Biochemist: The target is a phosphopantetheine attachment site from Gammaproteobacteria, with this sequence: MLDAQQVKNEVLDNIIQEVATILSEKSQPITQLESATAFSELSLTSLDLAELISNLEARYEVDPFEELVAITSVVTIDDLAAAYTLGLSGQSEETHDALSEELKAIKNQTR

The starting antibody Fv is: VH: EVQLVESGGGLIQPGGSLRLSCAASGLTVSKNGMHWVRQAPGKGLEWVSVLRYNGRTDYADSVKGRFTISRNNSKNTLYLQMNSLRAEDTAIYYCARRFFLIFDSWGQGTLVTVSS VL: DIQMTQSPSSVSASVGDRVTITCRASQGISNYLAWYQQKPGKAPQLLIYAASKLQSGVPPRFSGSGSGTDFTLTITSLQPEDFASYYCQQNYLNSPITFGGGTKVEIK

Backbone model:
Amino acid sequence: MLDAQQVKNEVLDNIIQEVATILSEKSQPITQLESATAFSELSLTSLDLAELISNLEARYEVDPFEELVAITSVVTIDDLAAAYTLGLSGQSEETHDALSEELKAIKNQTR
Amino acid sequence: EVQLVESGGGLIQPGGSLRLSCAASGLTVSKNGMHWVRQAPGKGLEWVSVLRYNGRTDYADSVKGRFTISRNNSKNTLYLQMNSLRAEDTAIYYCARRFFLIFDSWGQGTLVTVSS
Amino acid sequence: DIQMTQSPSSVSASVGDRVTITCRASQGISNYLAWYQQKPGKAPQLLIYAASKLQSGVPPRFSGSGSGTDFTLTITSLQPEDFASYYCQQNYLNSPITFGGGTKVEIK
């Protein structure tokens, strides 16, 4: 079973790749993307952000913004990764394993 | 722990119908992406269908219009209604849960044989 | 749809051999690829996710590499329990999910 750090890292990598893909398709300059990068620093439209979230929801088959995380609290790439990591913790709670507990701890550390 | 138990397979003639069931324990079907994956005898894996937590569905082109995935939340059970069956639908049908990009839970499968 | 072309379709090998299996995607899928092992009469079991990351409990003789369109699964010292079929699966899109055609690793 995956640990919470592996889950968070994969979600971070996926978000960075999706954002880079969107920016590349818009012929934007290559930007070094980091977990601390704020979405306000990027040349993304509301439609681009909706596409990103739709892709993450489809990929991870969870919607963390339904009950767990206010979408307005998401400022950085790291915030978005934390939201999806928390959503995944809800699916793993039914197994009562260490990953579920680690994912809950990540929520308690949100900025 | 998670258990997925398929049932409802059997021998059917071409054009017939069958409904497969997947009884789940250790997870809640309505809160997970639930899938059907099949394997023809001696062949590889072929994805068939998904029912997502939010009720959205999708199907492989080979089964679109003939198969319907559904669930009964009170019974924690996933279904696959298979209509207009063809010989090429002969396979072991697996129920699987997708968690974090992977199929981490699989049932043992139920055999569907479509022949005259 | 993203087609996954897996090769070889089978390989005959001896215990201790190095075995290499490849998958090619019909379009770029970054590192969104998983590898499964299936023993006869059993459901598939996950080996590798995100192209190169080993699932918990998978022996270190298994490794994955690749990004974009070309991916490789390597077994560096084949053991008796490794004689099985292996499948890649793209994770780039949820639907349609596609698998490679499989590689059967047989005892020589």
């Amino acid at each position: 079973m995956l640990d919470a750090q592996q889950v968070k890292n994969e979600v971070l990598d996926n978000i960075i790749q999706e954002v880079a893909t969107i920016l590349s398709e818009k012929s934007q300059p290559i930007t070094q993307l980091e977990s601390a990068t704020a979405f306000s620093e990027l040349s993304l439209t509301s439609l681009d952000l909706a596409e990103l979230i739709s892709n993450l929801e489809a990929r991870y088959e969870v919607d963390p913004f339904e009950e767990l995380v206010a979408i307005t609290s998401v400022v950085t790439i790291d915030d978005l990764a934390a939201a999806y990591t928390l959503g995944l913790s809800g699916q793993s709670e039914e197994t009562h394993d260490a990953l579920s507990e680690e994912l809950k701890a990540i929520k308690n550390q949100t900025r | 722990e998670v258990q997925l138990v398929e049932s409802g397979g059997g021998l059917i003639q071409p054009g017939g119908s069958l409904r497969l069931s997947c009884a789940a324990s250790g997870l809640t079907v309505s809160k997970n992406g639930m899938h059907w994956v099949r394997q023809a005898p001696g062949k590889g894996l072929e994805w068939v269908s998904v029912l997502r937590y939010n009720g959205r569905t999708d199907y492989a082109d080979s089964v679109k219009g003939r198969f319907t995935i559904s669930r009964n939340n009170s019974k924690n059970t996933l279904y696959l209604q298979m209509n207009s069956l063809r010989a090429e639908d002969t396979a072991i049908y697996y129920c699987a849960r997708r968690f974090f990009l992977i199929f981490d839970s699989w049932g043992q499968g139920t055999l569907v044989t479509v022949s005259s | 749809d993203i087609q996954m072309t897996q090769s070889p379709s089978s390989v005959s090998a001896s215990v201790g051999d190095r075995v290499t299996i490849t998958c090619r995607a019909s379009q770029g899928i970054s590192n969104y690829l998983a590898w499964y092992q299936q023993k006869p009469g059993k459901a598939p079991q996950l080996l590798i996710y995100a192209a190169s990351k080993l699932q918990s409990g998978v022996p270190p003789r298994f490794s994955g590499s690749g990004s974009g369109t070309d991916f490789t699964l390597t077994i560096t010292s084949l053991q008796p329990e490794d004689f099985a079929s292996y499948y890649c699966q793209q994770n780039y899109l949820n639907s349609p999910i596609t698998f490679g055609g499989g590689t059967k690793v047989e005892i020589k």

Where do they meet?

Structural biologist: At helical target residues such as Asn14, Gln17, Arg59, Tyr60 and Leu88, and loop residues such as Leu2 and Glu61. Antibody residues carry H: (heavy) or L: (light), numbered sequentially along each chain; unprefixed residues are the target's. Every structure and outcome here is computed, and none is measured.

Biochemist: What does H:p.Asn32Asp + H:p.Leu101Glu + L:p.Tyr92Trp do?

Structural biologist: It is predicted to weaken binding. H:Leu101 in CDR-H3 originally rests against Arg59 and Tyr60, while the other positions only graze the target. The candidate has no reliable pose, so the cause is unclear.

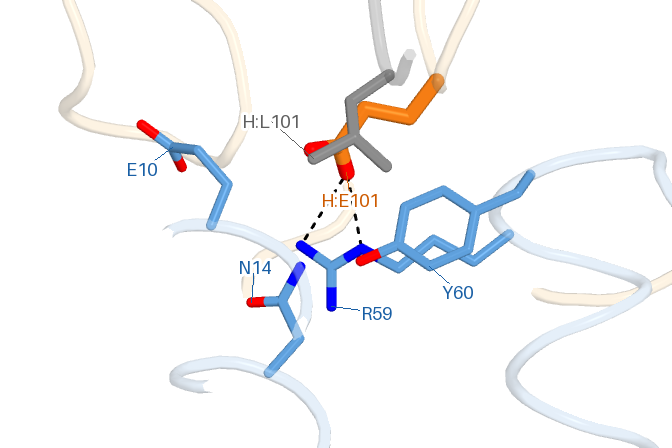
H:p.Leu101Glu near Asn14, Arg59 and Tyr60, with the old side chain gray, the new orange and target residues blue. Only one of the repeated predictions is pictured each time, with dashes for its possible hydrogen bonds; the discussion ignores those that don't recur across predictions.

Biochemist: And H:p.Leu101Phe + L:p.Ser30Arg?

Structural biologist: That is expected to hurt. Larger side chains replace both the leucine and the CDR-L1 serine that hydrogen-bonds to Gln17. Crowding is possible, but the placement is too uncertain to tell.

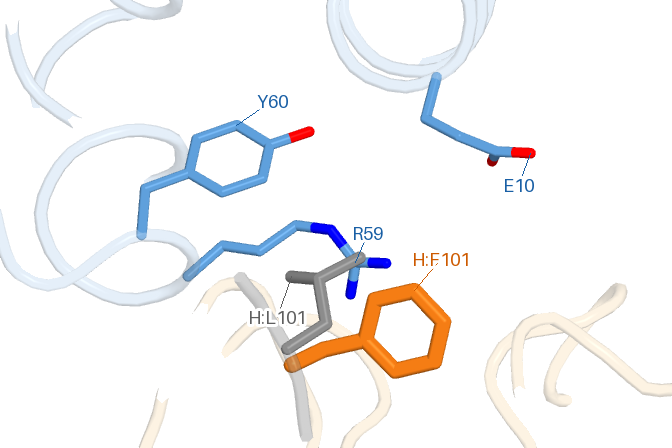
H:p.Leu101Phe with Glu10, Arg59 and Tyr60.

Biochemist: What about H:p.Leu101Glu + L:p.Ser30Asn + L:p.Tyr92Asn?

Structural biologist: This is predicted to strengthen binding greatly, and becomes the incumbent, the best design so far. H:Glu101 trades packing for a hydrogen bond to Asn14. L:Asn30 lies against Gln17, L:Asn92 still just brushes Arg59, and L:Asn31 and L:Tyr32 gain hydrogen bonds to Gln17 and Glu18. Polar partners seem to suit this helix, though the same glutamate fared poorly in different company.

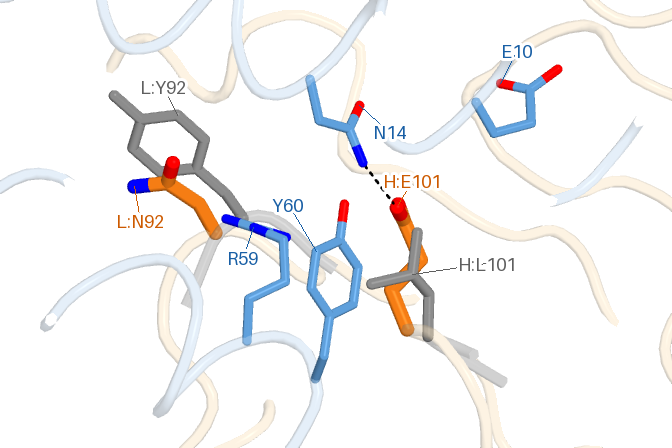
H:p.Leu101Glu + L:p.Tyr92Asn with Asn14, Arg59 and Tyr60.

Biochemist: On that incumbent, H:p.Phe99Trp + H:p.Glu101Tyr + L:p.Asn30His?

Structural biologist: Weaker binding is predicted. H:Trp99 keeps the phenylalanine's contacts, reaches Val7 and hydrogen-bonds to the Leu88 backbone. However, H:Tyr101 gives up the Asn14 bond to lean on Arg59 and Tyr60, and L:His30 hardly reaches Gln17. Those losses may outweigh the added packing.

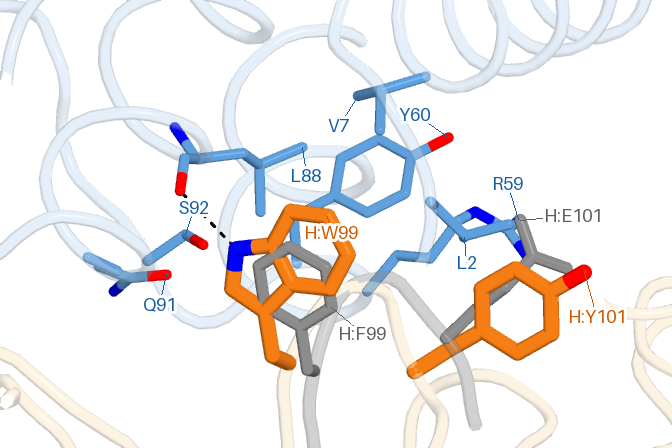
H:p.Phe99Trp + H:p.Glu101Tyr with Val7, Arg59, Tyr60 and Leu88.

Biochemist: How about H:p.Tyr53Lys + L:p.Tyr49Ser + L:p.Asn91Glu?

Structural biologist: It is expected to hurt badly, and yields no dependable pose. In the incumbent, H:Tyr53 of CDR-H2 covers Glu57, Glu61 and Val62, framework L:Tyr49 covers Leu2 and Glu10, and L:Asn91 bonds to Arg59 through its backbone. Removing both rings plausibly costs too much contact surface.

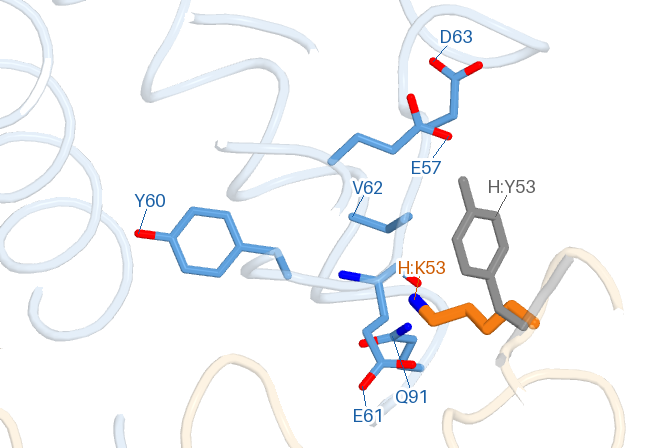
H:p.Tyr53Lys laid onto the incumbent's pose, with Glu57, Glu61 and Val62.

Biochemist: In CDR-H1, H:p.Gly26His + H:p.Asn32Gln?

Structural biologist: The pair is predicted to weaken binding. Both positions previously only skim the target; now H:His26 hydrogen-bonds to Glu94 and H:Gln32 rests on Gln91. These added contacts don't explain the result.

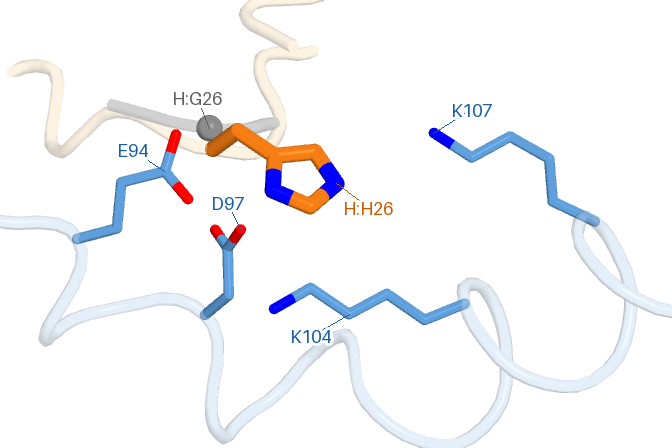
H:p.Gly26His near Glu94 and Asp97, with the old binder laid onto the new pose.

Biochemist: In CDR-L2, L:p.Ala50Asn + L:p.Lys53Tyr?

Structural biologist: Much weaker binding is predicted, with no trustworthy pose. L:Ala50 sits at the fringe of Glu10, and L:Lys53 forms a salt bridge with it. Tyrosine cannot supply that positive charge, which may be the cost.

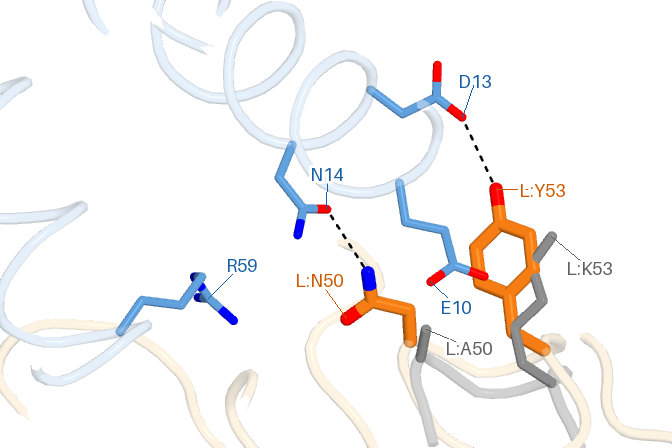
L:p.Ala50Asn + L:p.Lys53Tyr with Glu10, Asp13 and Asn14.

Biochemist: What happens with H:p.Gly33Arg + H:p.Arg98Leu?

Structural biologist: They are expected to hurt considerably. H:Arg98 pairs with Glu61, albeit near the like-charged Arg59, and leucine cannot keep that salt bridge. Arginine may also crowd the spot where H:Gly33 skirts Glu61, but the model cannot place this candidate reliably.

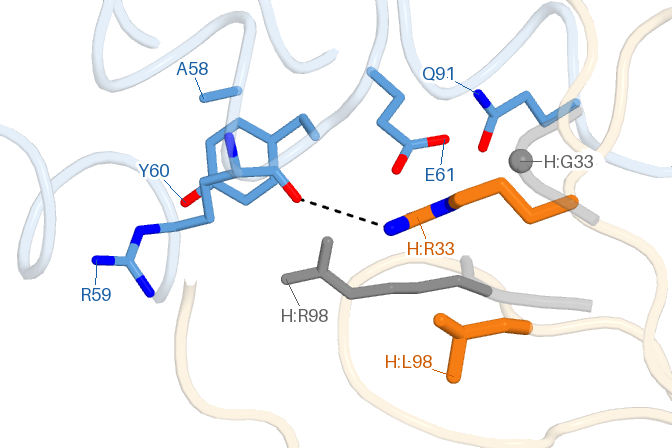
H:p.Gly33Arg + H:p.Arg98Leu with Arg59, Tyr60 and Glu61.

Biochemist: And L:p.Tyr32Leu + L:p.Tyr49Arg?

Structural biologist: The prediction is weaker binding. L:Leu32 loses the tyrosine's hydrogen bond to Glu18 and most of its contact with Arg59. L:Arg49 gains a salt bridge to Glu10 but leaves Leu2, and H:Phe99 comes off Leu88. The new charge pair apparently cannot replace what the rings provide.

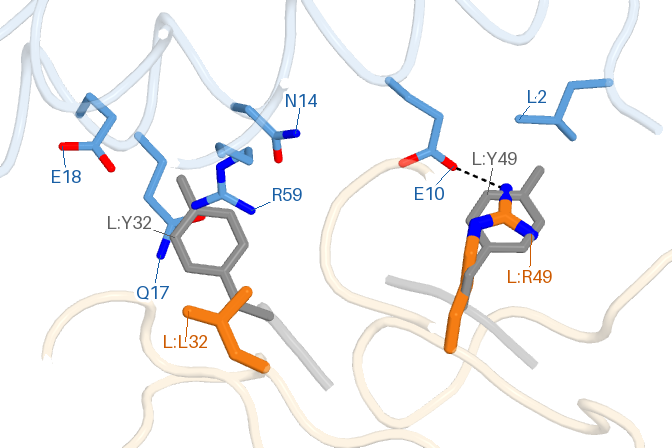
L:p.Tyr32Leu + L:p.Tyr49Arg with Leu2, Glu10, Glu18 and Arg59.

Biochemist: What of H:p.Gly33His + L:p.Asn31Gln + L:p.Ala50Tyr?

Structural biologist: Binding is predicted to weaken sharply, and the pose is unresolved. Rings replace small residues beside Glu61 and Glu10, and the asparagine bonded to Gln17 is lengthened. There may be too little room.

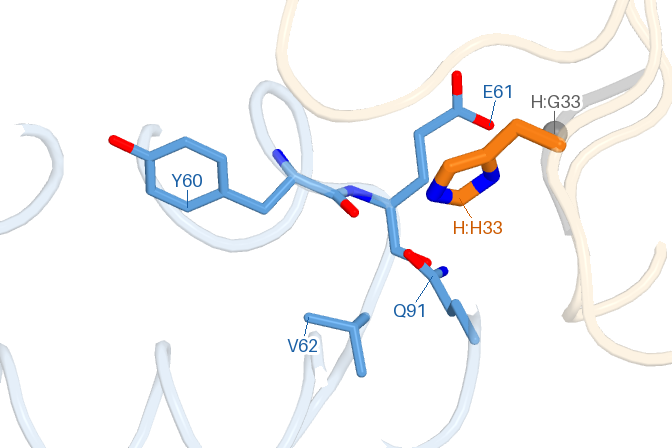
H:p.Gly33His laid onto the incumbent's pose, with Tyr60, Glu61 and Val62.

Biochemist: How does H:p.Arg98Trp + L:p.Gln55Ala fare?

Structural biologist: It is expected to help, and becomes the incumbent. H:Trp98 gives up the salt bridge, but lies against Glu61, hydrogen-bonds to the Arg59 backbone and removes a positive charge near Arg59. A neutral ring with a hydrogen-bond donor plausibly suits these mixed charges. L:Ala55, like the glutamine, scarcely meets Met1, but neighbouring L:Ser56 gains a backbone bond to it, so either mutation could contribute.

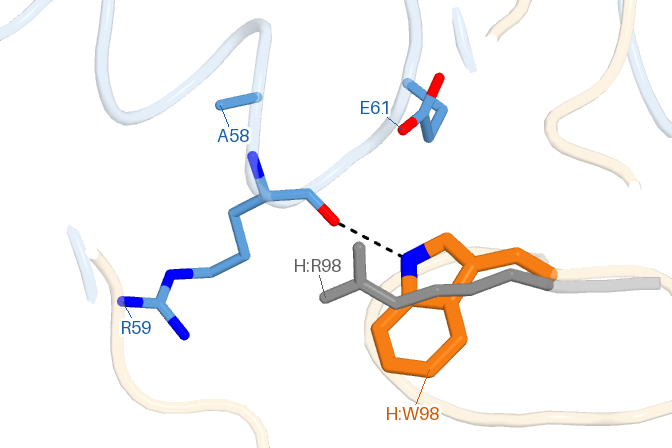
H:p.Arg98Trp with Ala58, Arg59 and Glu61.

Biochemist: From there, H:p.Trp98Asp + H:p.Phe99Leu?

Structural biologist: That is predicted to weaken binding substantially. H:Asp98 loses the tryptophan's contacts and puts negative charge beside Glu61. H:Leu99 abandons Leu88 and Gln91, merely grazing Leu2. H:Glu101 swaps Asn14 for a salt bridge with Arg59, which apparently cannot offset the repulsion and lost packing.

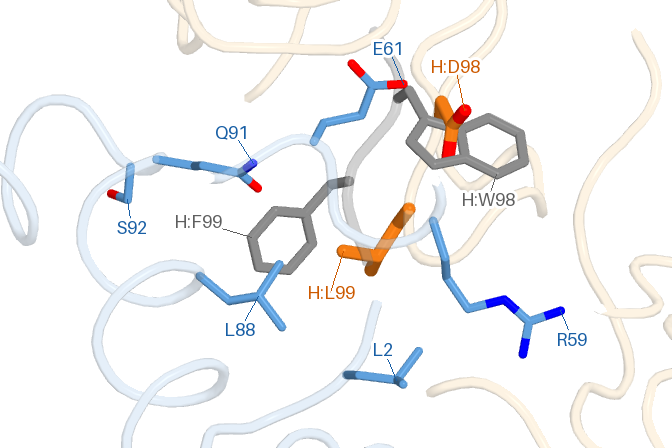
H:p.Trp98Asp + H:p.Phe99Leu with Arg59, Glu61, Leu88 and Gln91.

Biochemist: And H:p.Lys31Arg + H:p.Gly33Arg + L:p.Leu93Val?

Structural biologist: These are expected to hurt a great deal, leaving no credible pose. In the incumbent, H:Lys31 bonds to Gln91 through its backbone, and L:Leu93 rests on Asn55, Ala58 and Arg59. Valine has less reach, and a bulky residue at H:33 is again a suspect, though never tested alone.

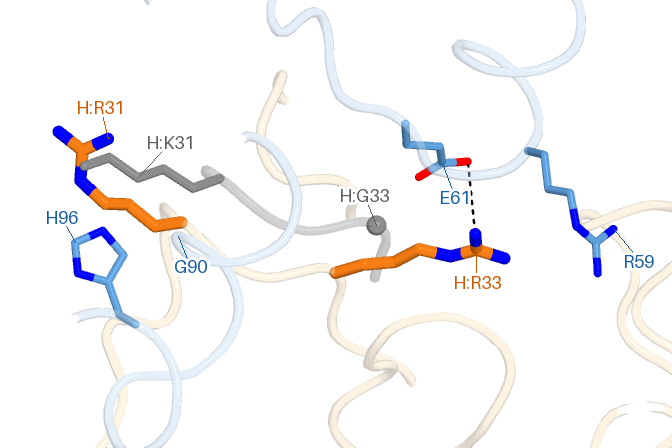
H:p.Lys31Arg + H:p.Gly33Arg with Arg59, Glu61 and Gly90.

Biochemist: What about H:p.Phe100Glu + L:p.Asn30His + L:p.Asn91Thr?

Structural biologist: A large loss of binding is predicted. H:Phe100 nestles among Leu2, Val7, Glu10, Val11 and Tyr60; glutamate retains only Val7, and the pose shifts. L:His30 keeps Gln17 and adds Thr21, and L:Thr91 preserves the backbone bond to Arg59. The likeliest culprit is therefore a charge replacing the ring in a largely hydrophobic patch.

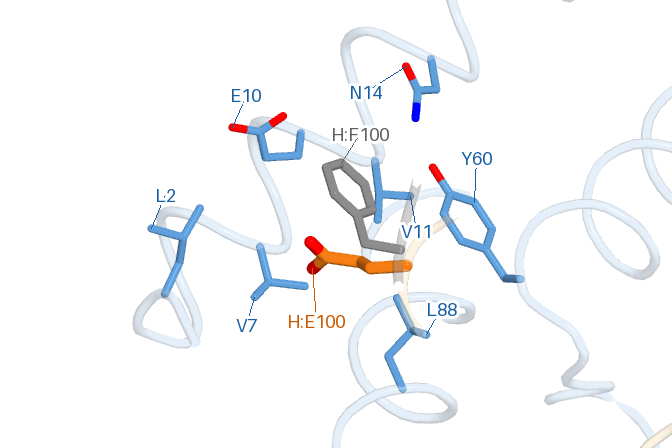
H:p.Phe100Glu with Leu2, Val7, Glu10, Val11 and Tyr60.

Biochemist: And H:p.Gly33Asn + L:p.Ser95Pro?

Structural biologist: This is predicted to strengthen binding and takes over as incumbent. Where glycine hardly reaches Glu61, H:Asn33 rests against it and hydrogen-bonds to its backbone, perhaps fitting where arginine and histidine are too large. The pose shifts: H:Tyr53 bonds to the Asp63 backbone and H:Phe99 reaches Val7, while H:Lys31 releases Gln91. Neither serine nor proline at L:95 makes steady target contact, but proline might help by stiffening CDR-L3.

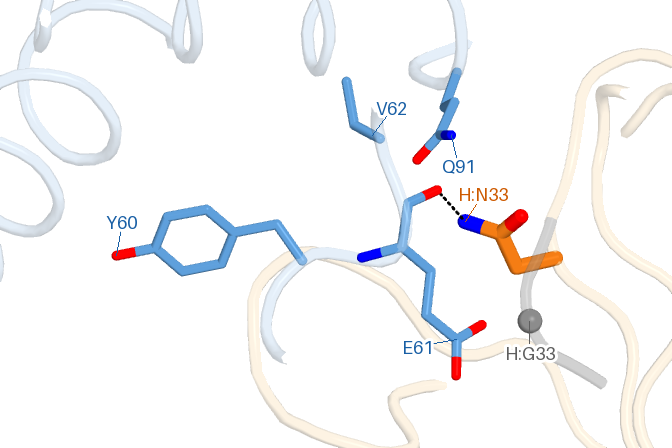
H:p.Gly33Asn with Tyr60, Glu61 and Val62.

Biochemist: Which design is best overall?

Structural biologist: That one, with a confidently modelled interface and far stronger predicted binding than the start. It carries H:p.Gly33Asn + H:p.Arg98Trp + H:p.Leu101Glu + L:p.Ser30Asn + L:p.Gln55Ala + L:p.Tyr92Asn + L:p.Ser95Pro, giving: VH: EVQLVESGGGLIQPGGSLRLSCAASGLTVSKNNMHWVRQAPGKGLEWVSVLRYNGRTDYADSVKGRFTISRNNSKNTLYLQMNSLRAEDTAIYYCARWFFEIFDSWGQGTLVTVSS VL: DIQMTQSPSSVSASVGDRVTITCRASQGINNYLAWYQQKPGKAPQLLIYAASKLASGVPPRFSGSGSGTDFTLTITSLQPEDFASYYCQQNNLNPPITFGGGTKVEIK

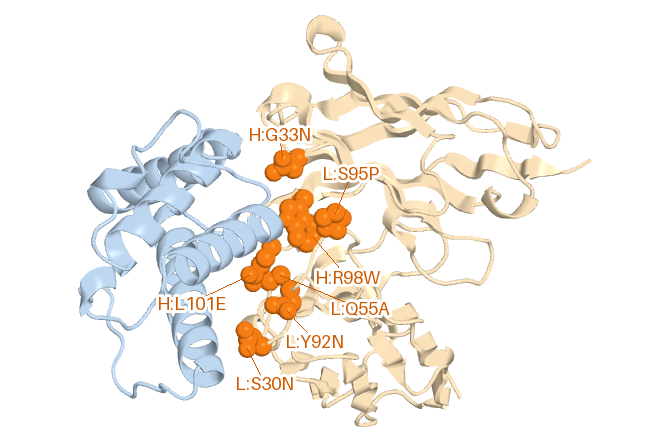
The final complex, with the target pale blue, the binder pale orange and side chains that differ from the start as orange spheres.

Biochemist: So what does this target want from a binder?

Structural biologist: The predictions favor an aromatic CDR-H3 core: tryptophan at H:98 against Glu61 and the Arg59 backbone, and phenylalanines at H:99 and H:100 over Leu2, Val7, Val11, Tyr60 and Leu88. Around it, they favor hydrogen-bonding side chains, with H:Asn33 and H:His35 at Glu61, H:Glu101 at Asn14, and L:Asn31 and L:Tyr32 at Gln17 and Glu18. They also favor keeping the rings of H:Tyr53 and L:Tyr49, and the positive charge of L:Lys53 facing Glu10 and Asp13.

They disfavor acids at H:98 or H:100, bulky residues at H:33, aromatics at H:101, and trading the interface tyrosines for smaller or charged residues. Because the mutations come in groups, each single-position preference remains an inference.